The target was a BLUF domain-containing protein from Sphingomonas citricola, possibly just one domain of it.

Target sequence: MHRLIYVSRSLIAGLPDAVAEIVERSAVRNATAGVTGMLWHDGGHFIQALEGDVDAVAATFGRIMDDPRHTAIDIVANRAIARPMFGAWSMIQADESKVGTESAVFLYGLTHDQDTPGKRRMREVLREAFEA

Starting nanobody (VHH), numbered sequentially along the chain: EVQLQESGGGLVQAGGSLRLSCAASGSTFDIFVMGWYRQAPGKQREVVAVIMTDGDTLYVDSVKGRFTISRDNAKNTVYLQMNSLKPEDTAVYYCNVATYPPGPSFEWGKGTLVTVSS

The two are predicted to dock like this:
């Protein structure tokens, strides 16, 4: 069982239909691959956690890295885990409201033992999002 | 199921201080993240501060330097020390906890009112 968390810059800020399409298509692909997780978007950034078999997570992240709807991708966490945190597929879409705040806090909590440039970036992104 | 009990709210003059407490009780799950949120009249609920099991914290900028979150893991209790209070801090303050397996799971307190008068 493996977990990967990344942060990226969204190239689809202000395009809610495009974000909804990502959520729908990701749900279908991830269910087929046995990958669970959570996607968060605040209008300017994506943060996503992926959990599953190491090969399935790697293949899923490979497609994510090639996706033109975002750029500047930093890995926050990439490690083996004893226990998955997402019992069923879960997709959280945050907008400029505070609707996704609890889920963003949860995602940040999953990085508690990390000290990476990606985590430092994620903390900054979340701090700014919480002020909006 | 986790139950949350907030205390420590009240009326205070601007520049004053309050200390909020929130104790978690009930079913034994690992409490993963504890936090304080607030809802001002006519506004949506917003995060104020959160604290992880290892003591890592995150504050919104509007309270940084004035508010301090802390936790006592043995008592499953989170605290918010609020100093240099301003009228714009007036809100109902809610305790929130996130637990894992099965996750994500979130539990909310009933809230405690903080009123800051000028």

All structures and binding effects below were computed, and none is an experimental finding.

## Candidate 1: Phe106→Val

The short version for Phe106→Val in the binder's CDR3 was a large predicted loss of binding. The ring had rested against Glu102 and Phe106 of a target helix. Valine gave no reliable pose, perhaps because it was too short to cover that surface.

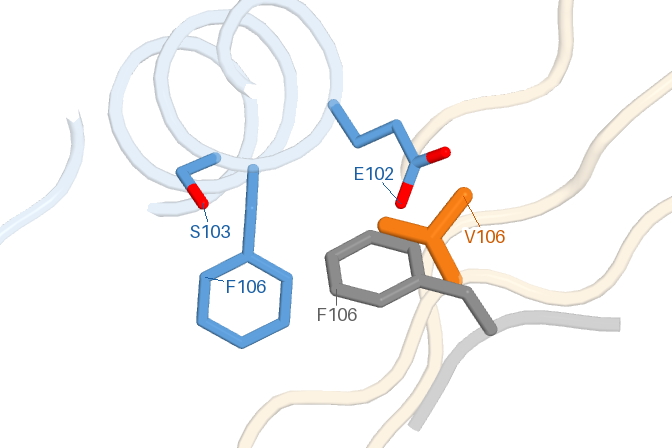
Binder Phe106→Val beside target Glu102, Ser103 and Phe106, with the old side chain gray, the new one orange and target residues blue. Each close-up shows one of several predicted models, with close polar atoms joined by dashes; some don't hold up in repeat predictions, and the text doesn't count them.

## Candidate 2: Pro101→Phe

With Pro101→Phe in CDR3, binding was expected to improve. Proline had only grazed target Arg83, whereas phenylalanine packed against it, a pairing that suits a flat ring and arginine's flat tip. Contacts also shifted in CDR1 and CDR2, so the benefit may have been partly indirect. This became the working design.

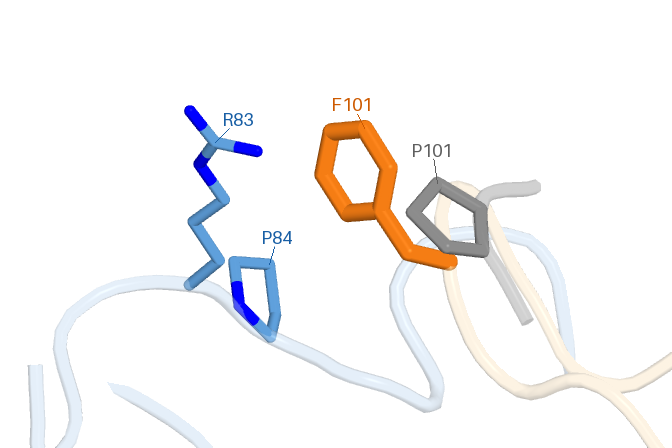
Pro101→Phe with target Arg83 and Pro84.

## Candidate 3: Phe32→Ser

Predicted affinity declined with Phe32→Ser in CDR1. Serine stayed against target His112 and formed a hydrogen bond to the backbone of target Gly109, but lost the ring's contact with target Met85. The new bond apparently could not repay the lost nonpolar surface.

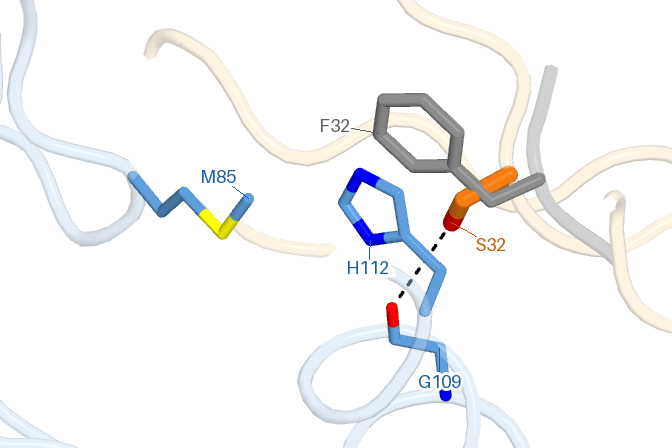
Phe32→Ser with target Met85, Gly109 and His112.

## Candidate 4: Tyr100→Lys

The CDR3 variant Tyr100→Lys brought a large loss of predicted affinity. Tyrosine had lain against target Met85, Phe106, Gly109 and Leu110 and hydrogen-bonded to that phenylalanine's backbone. Lysine kept only the Met85 contact, suggesting that a charged chain suited this nonpolar patch poorly.

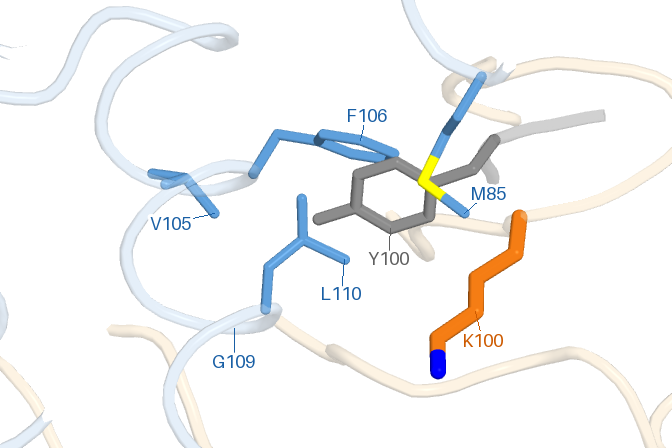
Tyr100→Lys with target Met85, Phe106, Gly109 and Leu110.

## Candidate 5: Leu58→Gly/Tyr100→Phe

Leu58→Gly/Tyr100→Phe greatly weakened modelled binding, and no dependable pose emerged. Glycine removed the CDR2 side chain that had nestled against target Tyr108, Arg127 and Phe130, while phenylalanine removed tyrosine's hydrogen-bonding hydroxyl. Either could have contributed.

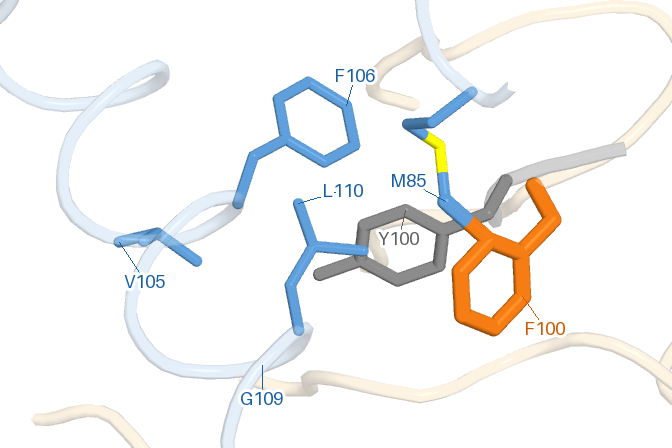
Tyr100→Phe with target Met85, Phe106, Gly109 and Leu110.

## Candidate 6: Pro104→Trp/Phe106→Asn

In short, Pro104→Trp/Phe106→Asn was predicted to bind far worse. The CDR3 proline had sat among target Phe86, Trp89 and Phe106. Tryptophan instead met target Met38, Ser103 and Phe106, and the pose shifted. Asparagine retained target Glu102 but lost target Val105 and Phe106. Both added bulk and lost aromatic packing were plausible causes.

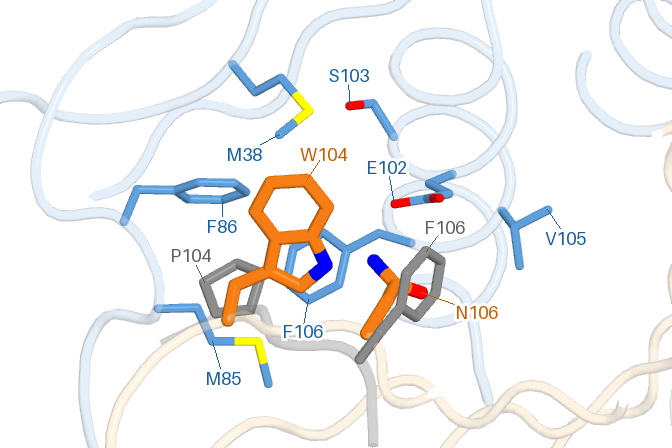
Pro104→Trp/Phe106→Asn with target Met38, Phe86, Glu102, Val105 and Phe106.

## Candidate 7: Thr99→Phe

Thr99→Phe in CDR3 was expected to leave binding about the same. Both residues merely brushed target Phe106, so the larger ring seemingly found nothing more to grip. The working design kept threonine.

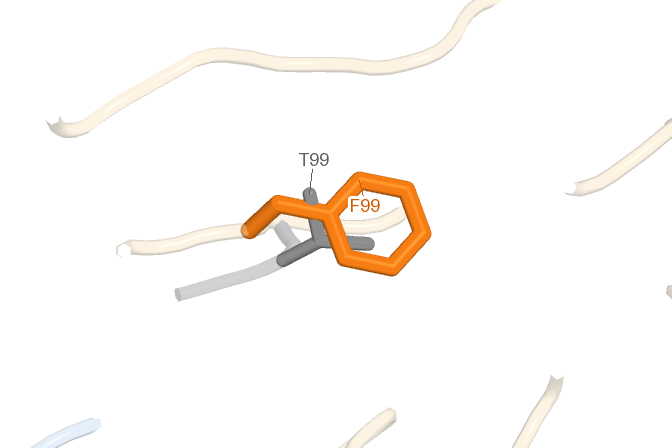
Thr99→Phe, with no target residue near enough to draw.

## Candidate 8: Pro104→Ala

Predicted affinity fell steeply with Pro104→Ala. Alanine gained packing and a backbone hydrogen bond with target Met85 and still touched target Phe106, but left target Phe86 and Trp89. Proline's fit among those rings, or its stiffening of the loop, may have mattered in this particular design.

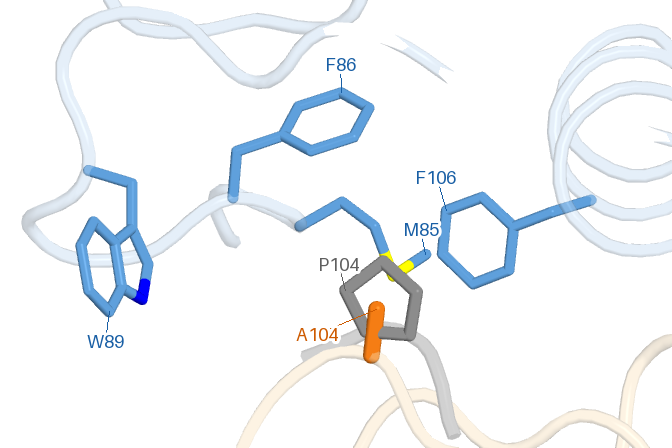
Pro104→Ala with target Met85, Phe86, Trp89 and Phe106.

## Candidate 9: Tyr59→Met

The CDR2 variant Tyr59→Met had roughly the same predicted affinity as the working design. Both side chains only skimmed target Glu131. Binder Asp61 and Lys64 gained contact with that glutamate to no evident benefit, and tyrosine stayed.

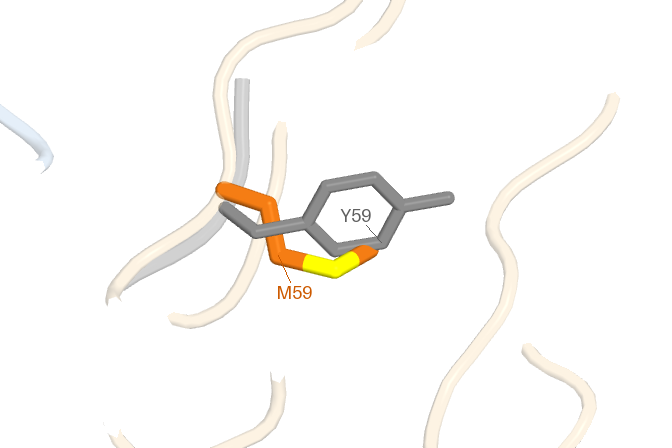
Tyr59→Met, with no target residue within drawing range.

## Candidate 10: Phe32→Asn/Tyr100→Glu

Phe32→Asn/Tyr100→Glu weakened predicted binding severely. Asparagine gave up the packing against target Met85 and His112. Glutamate formed a salt bridge with target Arg3 but, of tyrosine's partners, kept only target Phe106. The pose moved, and the ion pair apparently could not replace the aromatic packing.

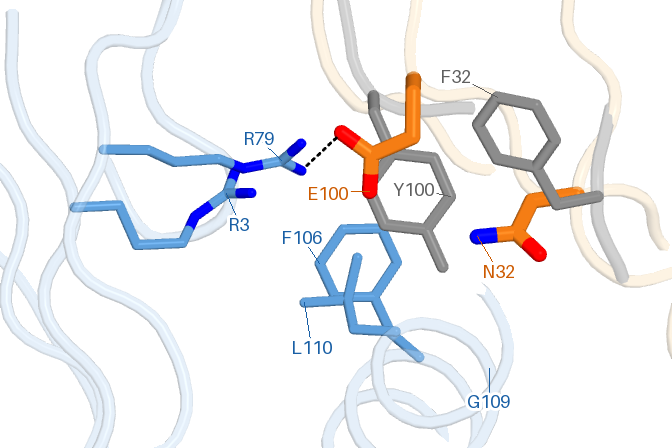
Phe32→Asn/Tyr100→Glu with target Arg3, Phe106, Gly109 and Leu110, the old binder laid onto the new pose.

## Candidate 11: Tyr100→His/Phe101→Met

The verdict on Tyr100→His/Phe101→Met was little predicted change. Histidine preserved packing against target Met85 and Phe106, and methionine still lay against target Arg83. Binder Phe32 picked up target Phe106 and Leu110, perhaps compensating for the smaller ring at position 100. Neither edit was kept.

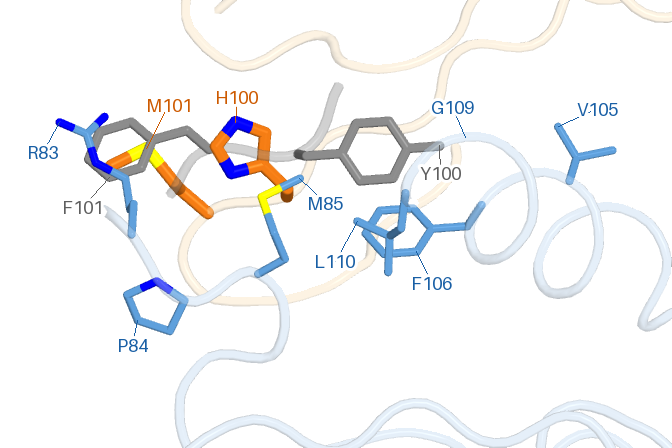
Tyr100→His/Phe101→Met with target Arg83, Met85 and Phe106.

## Candidate 12: Ala98→Pro

With Ala98→Pro in CDR3, binding was predicted to be stronger. Alanine had touched target Phe106, and proline reached target Val105 as well. Its nonpolar ring may have filled space against the helix while steadying the loop. In CDR2, Thr57 gained a backbone hydrogen bond to target Arg123 as Asp54 lost its salt bridge there. The edit joined Phe101 in the working design.

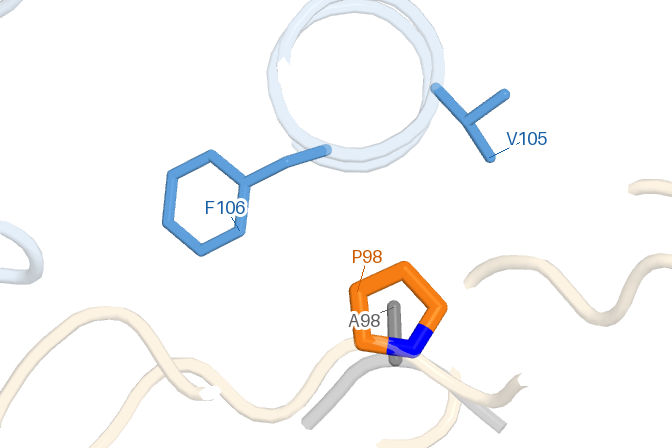
Ala98→Pro with target Val105 and Phe106.

## Candidate 13: Phe29→Ser

Predicted affinity hardly departed from the working design's with Phe29→Ser. This CDR1 position made no lasting target contact with either residue, which probably explained the tolerance. Phenylalanine was retained.

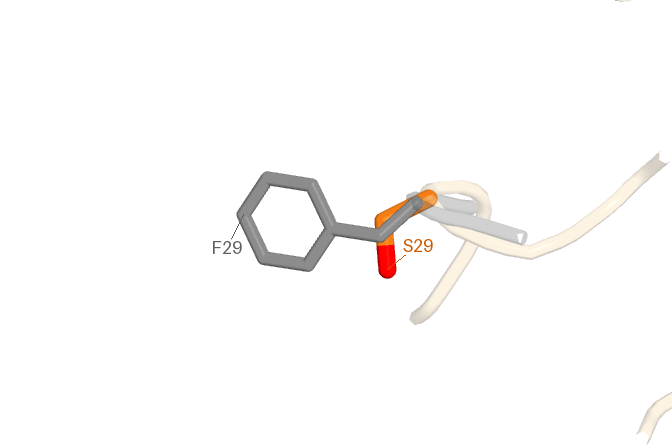
Phe29→Ser, with no target residue close enough to show.

## Candidate 14: Phe32→Asn/Val50→Glu

The variant Phe32→Asn/Val50→Glu lost predicted affinity. Asparagine hydrogen-bonded to target His112 but dropped the ring's contact with target Gly109. In CDR2, glutamate touched target Val105 and Tyr108 as valine had, placing a charge on a largely nonpolar surface. Burying that charge and losing the ring could both have been costly.

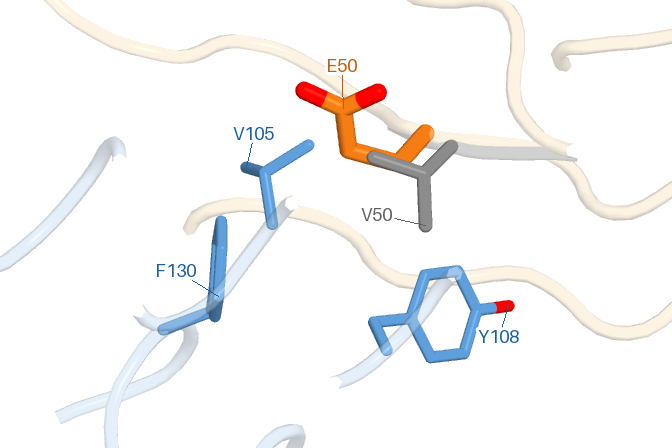
Val50→Glu with target Val105, Tyr108 and Phe130.

## Candidate 15: Thr57→Pro/Phe101→Gln

Thr57→Pro/Phe101→Gln improved modelled binding. Proline preserved the backbone hydrogen bond to target Arg123, and neighbouring binder Leu58 gained target Leu126. Glutamine lost the Arg83 packing and found no stable partner. The contacts did not clearly explain the gain, though proline may have stiffened CDR2 favorably. Both edits entered the working design alongside Pro98.

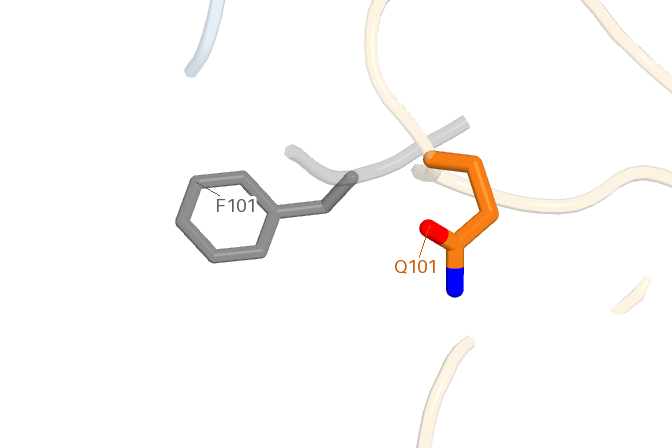
Phe101→Gln, the old binder laid onto the new pose, with no target residue near enough to draw.

## Candidate 16: Asp56→Lys/Tyr100→Arg

Put briefly, Asp56→Lys/Tyr100→Arg was predicted to bind worse. The CDR2 aspartate had formed a hydrogen bond with target Tyr108 and a salt bridge with target Arg123, and lysine kept neither. Arginine traded packing on target Met85 for a place near target Arg83. Both edits plausibly put positive charge where the target already had it.

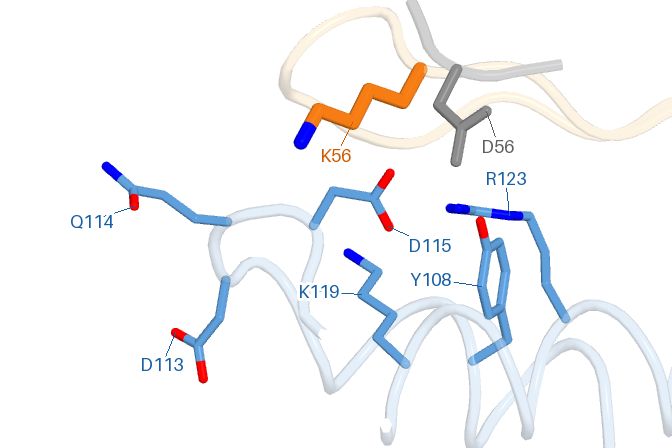
Asp56→Lys with target Tyr108, Lys119 and Arg123.

## Candidate 17: Tyr100→Leu/Pro104→Ala

With Tyr100→Leu/Pro104→Ala, binding was expected to stay much as it was. Leucine lost target Met85 and only grazed target Arg83. Alanine lost target Met38 and Ile92 but held target Phe86 and Phe106, and both it and binder Gly103 formed backbone hydrogen bonds with target Met85. Alanine's earlier penalty thus seemed to depend on the surrounding sequence. Neither edit was carried forward.

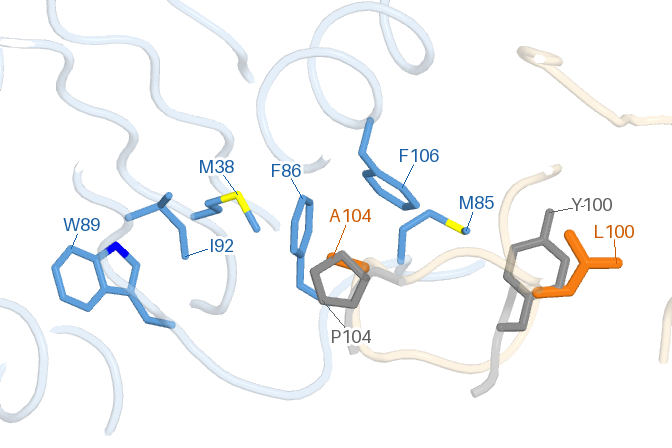
Tyr100→Leu/Pro104→Ala with target Met38, Met85, Phe86, Ile92 and Phe106.

## The resulting design

The best design was candidate 15, carrying Thr57→Pro/Ala98→Pro/Pro101→Gln relative to the start. It was predicted to bind far better than the starting nanobody, with a confidently modelled interface.

Final sequence: EVQLQESGGGLVQAGGSLRLSCAASGSTFDIFVMGWYRQAPGKQREVVAVIMTDGDPLYVDSVKGRFTISRDNAKNTVYLQMNSLKPEDTAVYYCNVPTYQPGPSFEWGKGTLVTVSS

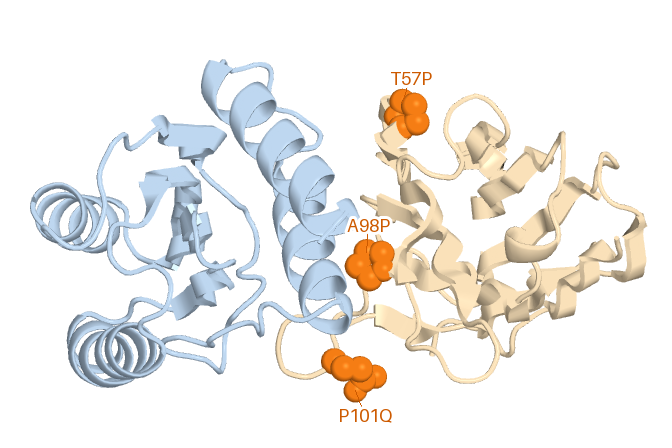
The whole final complex, with the target pale blue, the binder pale orange and side chains that differ from the start as orange spheres.

## What this target wanted

The predictions favored nonpolar cover for the target helix bearing Val105, Phe106 and Gly109: aromatic rings at binder positions 32 and 106, proline at 98, and retention of Val50. Binder Pro104 fitted compactly beside target Phe86 and Phe106, with alanine tolerated in only one setting. Position 100, near target Met85, accepted tyrosine, or histidine or leucine within paired edits, while every candidate with a charge there fared worse.

Around target Arg123, the predictions favored keeping acidic Asp56, the backbone hydrogen bond from binder position 57, and Leu58 reaching toward target Phe130, although edits here were only tried in pairs. Binder positions 29, 59 and 99 offered little, and position 101 did not need a lasting contact. The changes to avoid were shrinking the rings at binder positions 32 and 106, placing positive charge near the target's arginines, and trading nonpolar packing for an isolated hydrogen bond or salt bridge.